The starting design is a 122-residue nanobody that sits across helices and loops of its target, an Actinomycetes protein containing an antitoxin Xre/MbcA/ParS-like toxin-binding domain. All structures and changes in binding here are computed, not measured.

Target: MRWRARSAAEALGGWPGLAGVLKVSDSRLARWIEGEDSLDAENVRAIVDLEYVVARTRLLWGDDETVNLWLNGRNAFLGGARPIDAIMTRGVFPVIDALDQEMAGAFA

Starting binder: AVQLQASGGGFVQPGGSLRLSCAASGFTFSKTYMNWFRQAPGKEREFVSEISLTGASTYYADSVKGRFTISRDNSKNTVYLQMNSLRAEDTATYYCAKLRGYLGSEDKYKYWGQGTQVTVSS

The two are predicted to dock like this:
């Protein structure tokens, strides 16, 4: 689990970025990483979902700066939502579909 | 240094058309979302349009949807705004911006460049 959190955090601007997405304090996230606190099941599932999308976007873009930019842009295939917000509210599948549409545009 | 230079503004009658361009340099253009914003005198800047890295996703403010079209040419490091059916309320200085990206950032857009004036009047 901690490796998933680290992997996601690297694309999200580090531990502060991940803490912001999960809506937990930096200090609580740090204590959880050290085994000194816990996160609820919702936050654990969010970390799994975030890492899944990050891994897929890394495969396509090759760098975390571009991954972060894509996650933060408005996306028409998500009704104007940002992919990062849609992961948290709609799950991973609509976001992966939006990523596939972005790649289709690269070949047009 | 990041530079964004908007151009193509001017005077136009209601119902007319203009095409704005924004030349970009100092960053990897093809890996960045590009945006148009506008600001009328005495008002805050308002979002107009956003385009994704490849151009596959475009998004518009409700006030311009169906009349404005954002596009990009990654080989020329340029983003465009085609403005049709212009109205008096479209009068503003138009700015291009690049997406900064960072979760939790209060300023999502960092590089605003020089604006271009669009004036719609009879």
């Amino acid at each position: 689990m901690r490796w998933r959190a680290r992997s996601a955090a690297e694309a999200l601007g580090g531990w502060p970025g991940l803490a912001g997405v999960l809506k937990v304090s930096d200090s609580r996230l740090a204590r959880w990483i050290e085994g000194e606190d816990s996160l609820d099941a919702e936050n654990v599932r969010a970390i799994v979902d975030l890492e899944y999308v990050v891994a897929r976007t890394r495969l396509l873009w090759g760098d975390d700066e571009t991954v972060n930019l894509w996650l933060n842009g408005r996306n028409a295939f998500l009704g104007g939502a940002r992919p990062i917000d849609a992961i948290m509210t709609r799950g991973v599948f609509p976001v992966i579909d939006a990523l596939d549409q972005e790649m289709a545009g690269a070949f047009a | 240094a990041v530079q964004l230079q908007a151009s193509g503004g001017g005077f136009v009658q209601p119902g007319g058309s203009l095409r704005l361009s924004c030349a970009a340099s100092g960053f990897t253009f093809s890996k960045t979302y590009m945006n148009w914003f506008r600001q009328a005198p005495g008002k805050e800047r308002e979002f107009v349009s956003e385009i994704s890295l490849t151009g596959a996703s475009t998004y518009y403010a409700d006030s311009v949807k169906g009349r404005f079209t954002i596009s990009r040419d990654n080989s020329k490091n340029t983003v465009y705004l085609q403005m049709n059916s212009l109205r008096a309320e479209d009068t503003a200085t138009y700015y291009c911006a690049k997406l900064r990206g960072y979760l939790g950032s209060e300023d999502k857009y960092k590089y605003w460049g020089q604006g271009t004036q669009v004036t719609v009047s009879s």

Numbering runs sequentially along each chain, not by an antibody scheme. The binder's CDR1 lies along the target from D63 to G73, CDR2 spans the target's R74 loop and helical E102, and CDR3 reaches target G13, L69 and N72. Each mutant alters the binder and is built on, and compared with, the best design so far.

The predicted verdict on S57Q is that binding worsens. In CDR2, S57 hydrogen-bonds to the backbone of target A76 and rests against target N75 and F77. The mutant cannot be placed reliably, but glutamine is probably too long for such a close backbone contact.

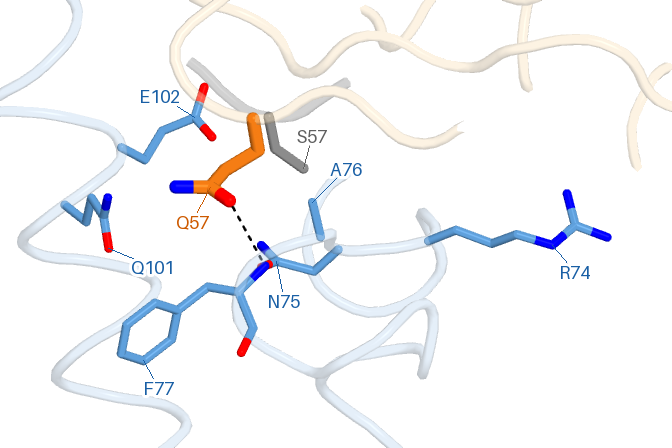
S57Q near target N75, A76 and F77, with the old side chain gray, the new one orange and target residues blue. Dashes in these pictures mark polar contacts in a single prediction; only those that persist from model to model count as bonds in the text.

The L53Y mutant is classed as affinity-reducing in the prediction. Binder L53 leans on target W61 while its backbone hydrogen-bonds to target E102. Tyrosine's placement is uncertain; its rigid ring may not fit where leucine does.

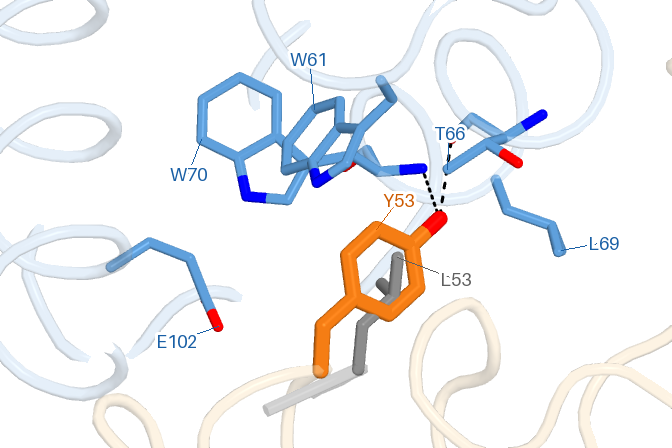
L53Y beside target W61, W70 and E102.

L99P makes predicted binding stronger, and is carried forward. Leucine and proline both touch target L69 from CDR3, and binder L53 loses its backbone hydrogen bond to target E102, so the contacts do not explain the gain. Proline restricts backbone rotation and might steady the loop.

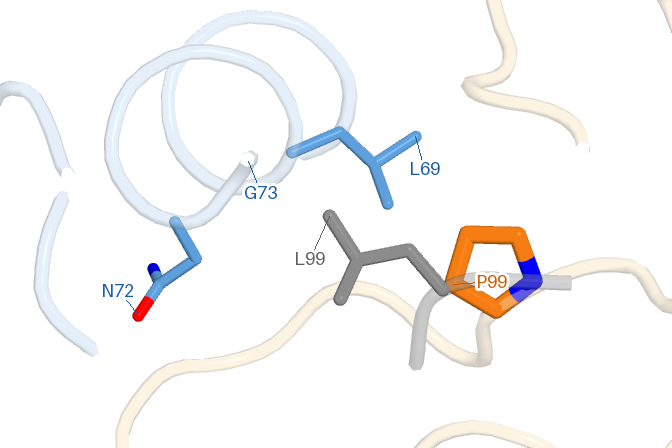
L99P with target L69, N72 and G73.

Under S57L, modelled binding is far worse. Serine bonds to the backbone of target A76 beside target F77, whereas the mutant has no dependable pose. Leucine lacks the hydroxyl and, like glutamine, is larger, suggesting that this spot needs a small polar residue.

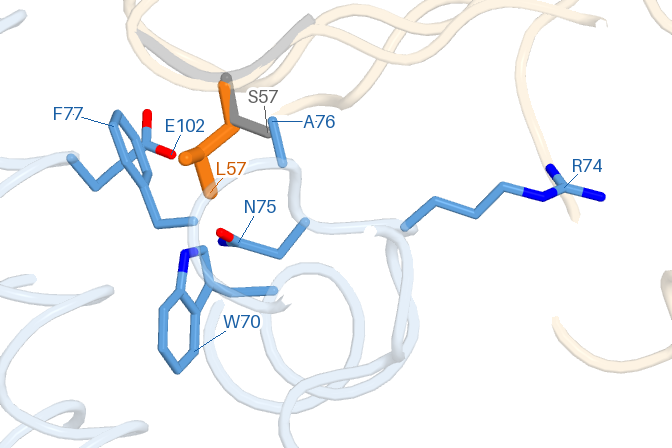
S57L laid onto the earlier design's pose, near target A76 and F77.

In the T54N mutant, predicted recognition is far poorer than in the best design so far. Binder T54 hydrogen-bonds to the side chain and backbone of target E102 and touches target A106. The new contacts are unresolved, but asparagine, though polar, probably cannot reproduce the geometry of threonine's hydroxyl.

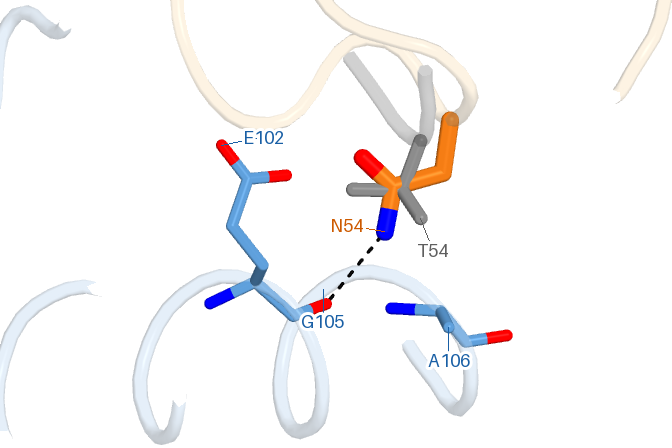
T54N beside target E102, G105 and A106.

For Y33Q, the computed verdict is greatly improved binding, and the mutation joins L99P. In CDR1, tyrosine lies against target L69, W70 and G73. Glutamine still touches target L69 and adds a hydrogen bond to its backbone. Binder L53 also gains contact with target E102, and binder A56 with target F77. The slimmer amide may both anchor CDR1 and let CDR2 settle closer.

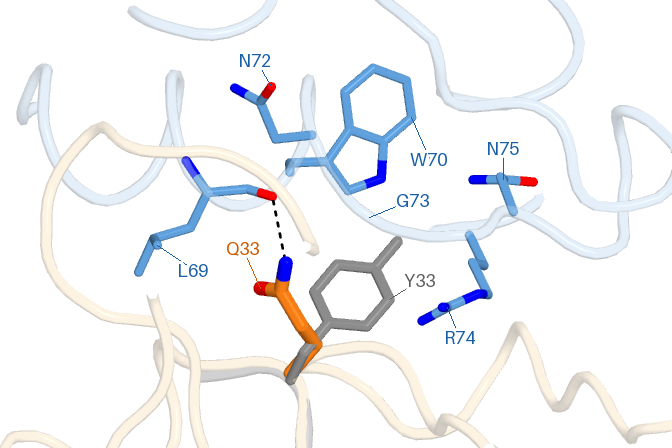
Y33Q among target L69, W70 and G73.

The prediction classes K31Y as strongly affinity-reducing. Binder K31 forms a salt bridge with target D63 and touches target T66. No trustworthy arrangement emerges with tyrosine, which is neutral, so the lost charge pairing is a likely cause.

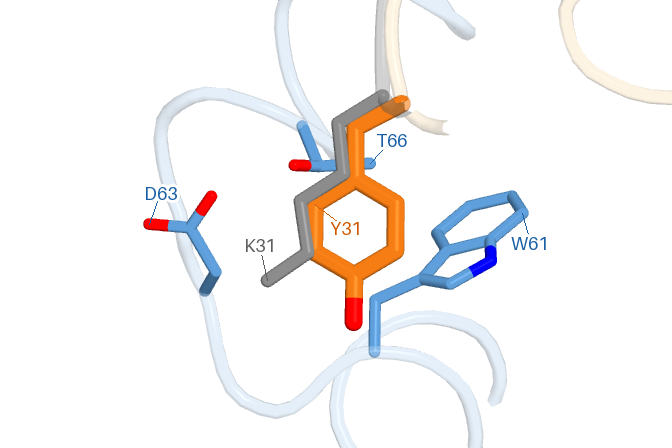
K31Y near target W61, D63 and T66.

L53R makes computed binding much weaker. Leucine now contacts target W61 and E102, while the arginine mutant cannot be positioned with confidence. A nearby glutamate might seem to invite a positive charge, but a compact hydrophobic group apparently suits the tryptophan better.

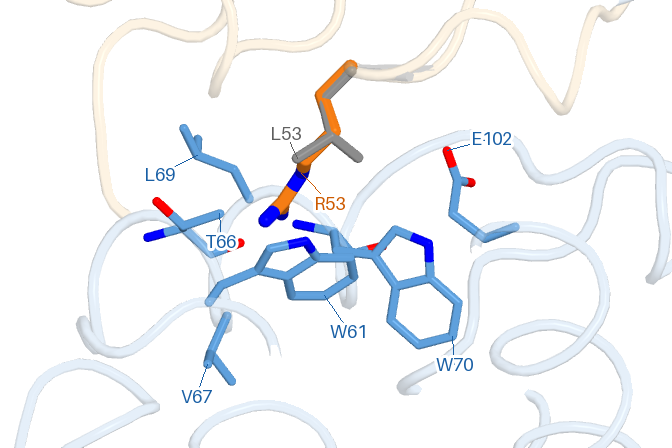
L53R superimposed on the earlier design's pose, with target W61, W70 and E102.

Under T54N, now in the design carrying Y33Q, predicted binding is again far worse. Threonine's hydrogen-bond network with target E102 gives way to an uncertain pose. The improvement in CDR1 does not appear to make that network dispensable.

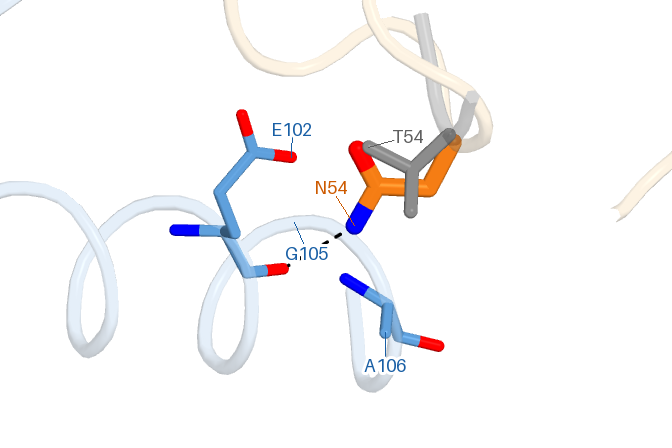
T54N with target E102 and neighboring G105 and A106.

In the G101L mutant, modelled recognition is about equal to that of the best design so far, so glycine stays. Glycine only grazes target E65, N68 and L69, whereas leucine presses against them. However, binder P99 loses target L69, and binder Y102 trades target G13 and N68 for V21 and N72. The gains and losses plausibly cancel.

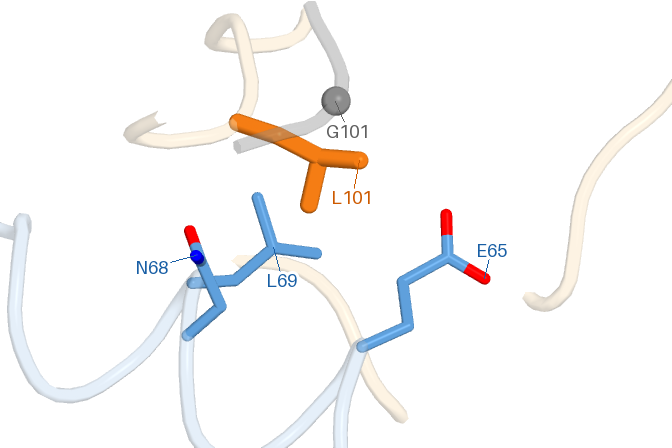
G101L facing target E65, N68 and L69.

The verdict on Q33E is sharply worsened binding in the model. Glutamine's amide can donate a hydrogen bond to the backbone of target L69. Glutamate has nearly the same shape but is charged and cannot donate, which may explain why this mutant finds no convincing pose.

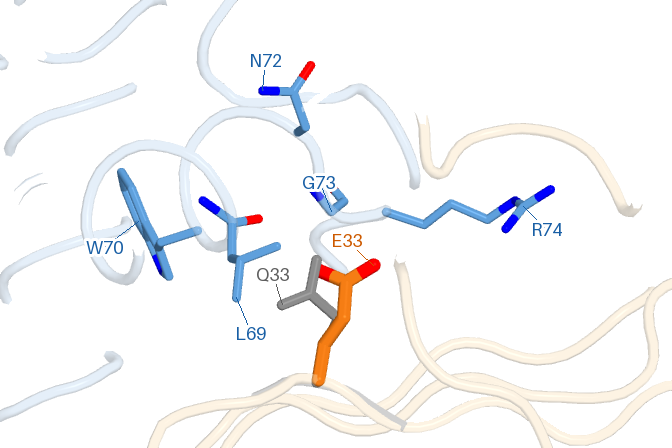
Q33E laid onto the earlier design's pose, near target L69, W70 and G73.

S52N is predicted to be strongly affinity-reducing. Both serine and asparagine hydrogen-bond to target E102, but their neighbors change: binder L53 shifts from target E102 to W70, and binder T54 loses the bond from its backbone to target E102. The larger residue seems to keep its own bond at the loop's expense.

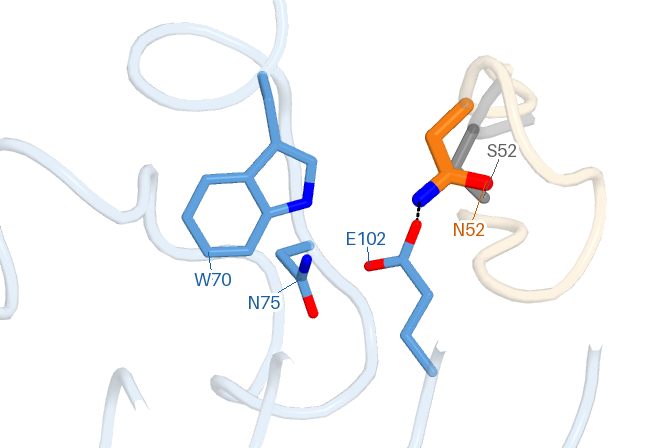
S52N beside target W70, N75 and E102.

Q33L is expected to make binding weaker. Glutamine bonds to the backbone of target L69, whereas leucine merely brushes target L69 and G73. Binder L103 gains contact with target N72, apparently too little to compensate. Being smaller than tyrosine is probably only part of glutamine's advantage.

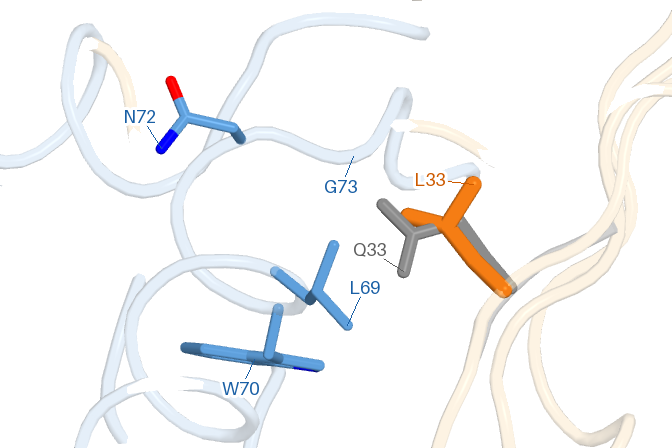
Q33L with target L69, N72 and G73.

Under T54F, computed binding is much worse. Phenylalanine replaces the hydroxyl that engages target E102 with a bulky ring, and the pose becomes unreliable. Together with asparagine, it suggests that both threonine's size and its hydroxyl matter.

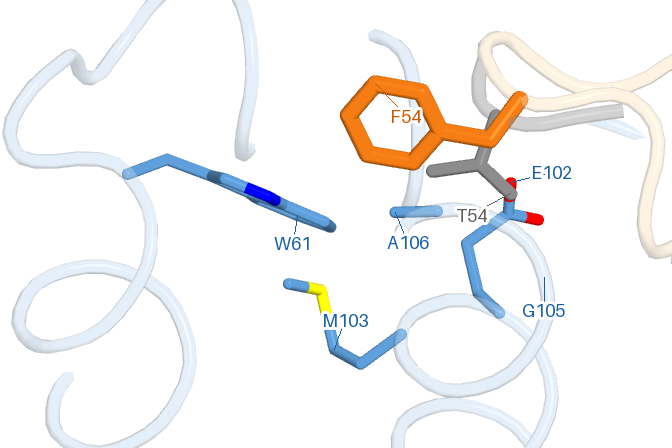
T54F near target E102, G105 and A106.

In the A56Y mutant, predicted recognition is poorer than in the best design so far. Alanine nestles against target F77 and E102; tyrosine instead reaches target G105 and A106, bonding to the former's backbone. Binder K31 loses target T66, while binder L53's packing and T54's backbone bond to target E102 disappear. The new bond seems not to repay those losses.

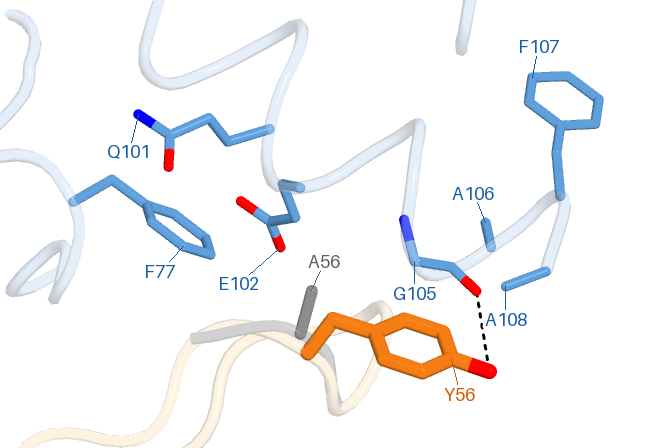
A56Y among target F77, E102, G105 and A106.

For A56G, the modelled verdict is worsened binding. Glycine scarcely reaches target F77, E102 and A106. Despite new contacts from binder L53, S57 and Y59, the same neighboring interactions vanish as with tyrosine. Alanine's methyl may be just large enough to seat the loop.

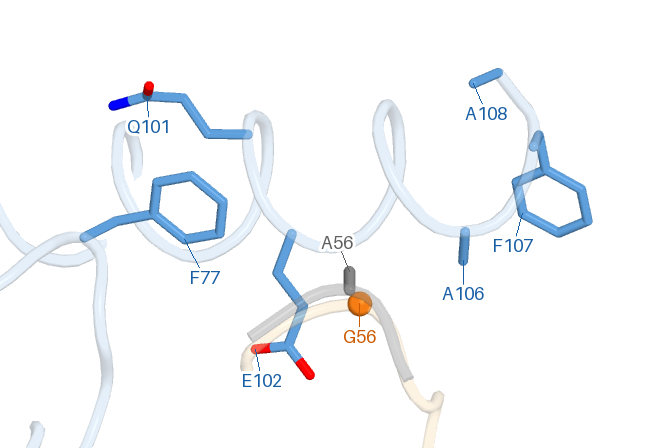
A56G beside target F77, E102 and A106.

The E50Q mutant is computed to be strongly affinity-reducing. Glutamine keeps glutamate's packing against target G73 and R74 and its bond to the R74 backbone, but loses the salt bridge. Binder F47 also leaves target R74, and binder Q33 leaves target L69. The charge pair probably helps align the wider interface.

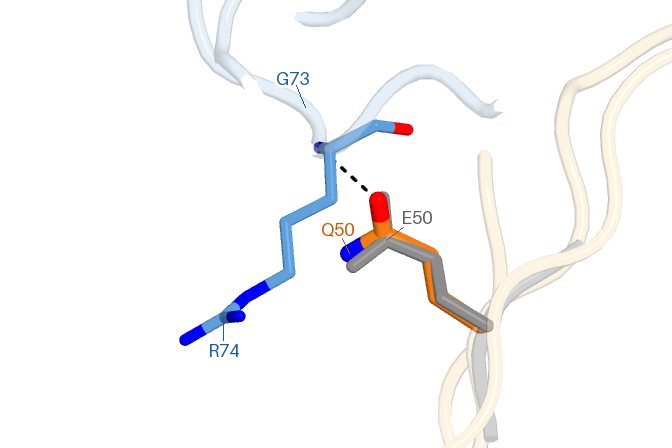
E50Q with target G73 and R74.

L53P makes predicted binding far weaker. Proline still touches target W61, but both it and binder A56 lose contact with target E102. Binder K31 gains a bond to the backbone of target W61, and binder T54 meets target G105. Proline may distort CDR2; like tyrosine and arginine, it seems a poor match for leucine's shape.

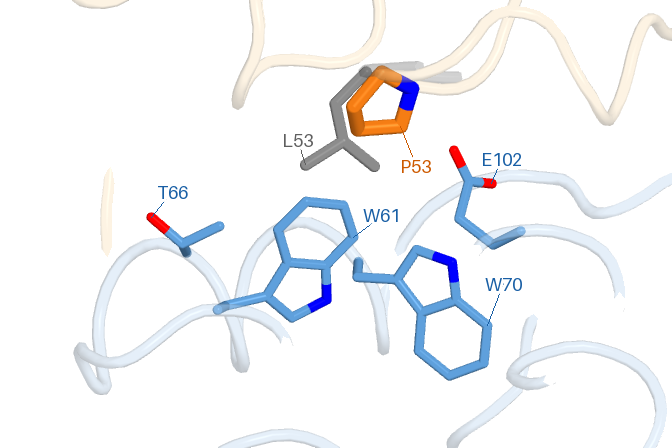
L53P near target W61, W70 and E102.

Under S52G, modelled binding is worse. Serine's hydrogen bond to target E102 is gone, and glycine hardly meets that residue. Binder L53 and T54 also lose interactions with it, although binder A56 gains target G105. Read alongside asparagine, this suggests that a short hydroxyl side chain organizes the loop.

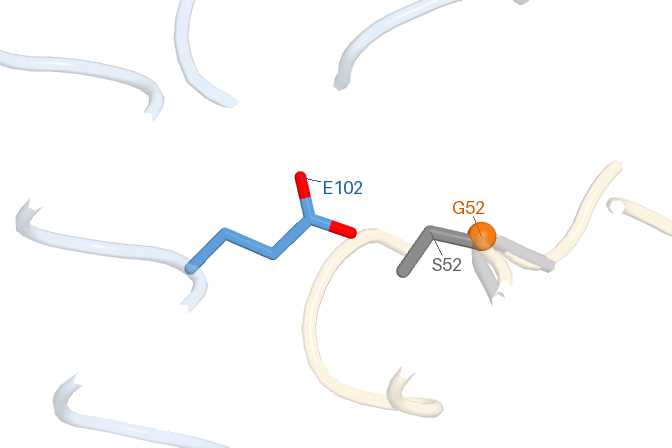
S52G beside target E102.

The best design overall carries L99P and Y33Q. It is predicted to bind far better than the start, with moderate confidence in the modelled interface.

Final binder: AVQLQASGGGFVQPGGSLRLSCAASGFTFSKTQMNWFRQAPGKEREFVSEISLTGASTYYADSVKGRFTISRDNSKNTVYLQMNSLRAEDTATYYCAKPRGYLGSEDKYKYWGQGTQVTVSS

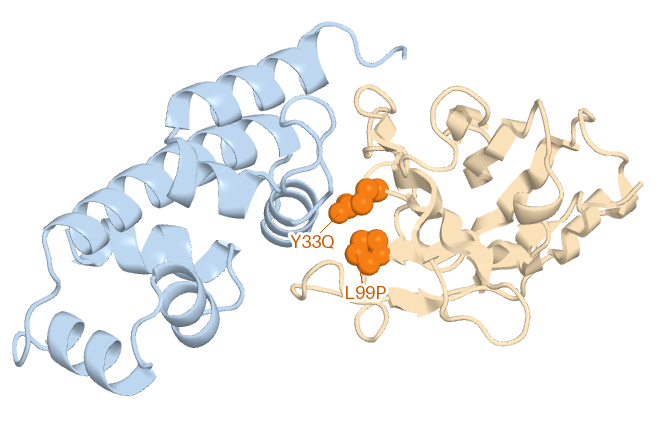
The final complex, with the target pale blue, the binder pale orange and the side chains from Y33Q and L99P as orange spheres.

The predictions favor a compact CDR2 fitted around target E102 and F77: hydroxyls at binder S52, T54 and S57, a methyl at A56, and L53 against target W61. They also favor complementary charges, with binder K31 facing target D63 and binder E50 facing target R74. Binder position 33 does best with glutamine, a neutral donor to the backbone of target L69. In CDR3, proline is preferred at 99, for reasons the contacts leave open, while 101 accepts glycine or leucine.

The changes to avoid, on these predictions, are enlarging CDR2's small residues, trimming binder 52 or 56 to glycine, putting tyrosine, arginine or proline at 53, placing a negative charge at 33, and removing either salt bridge. On this surface, an added contact seems worthwhile only when the neighboring ones survive.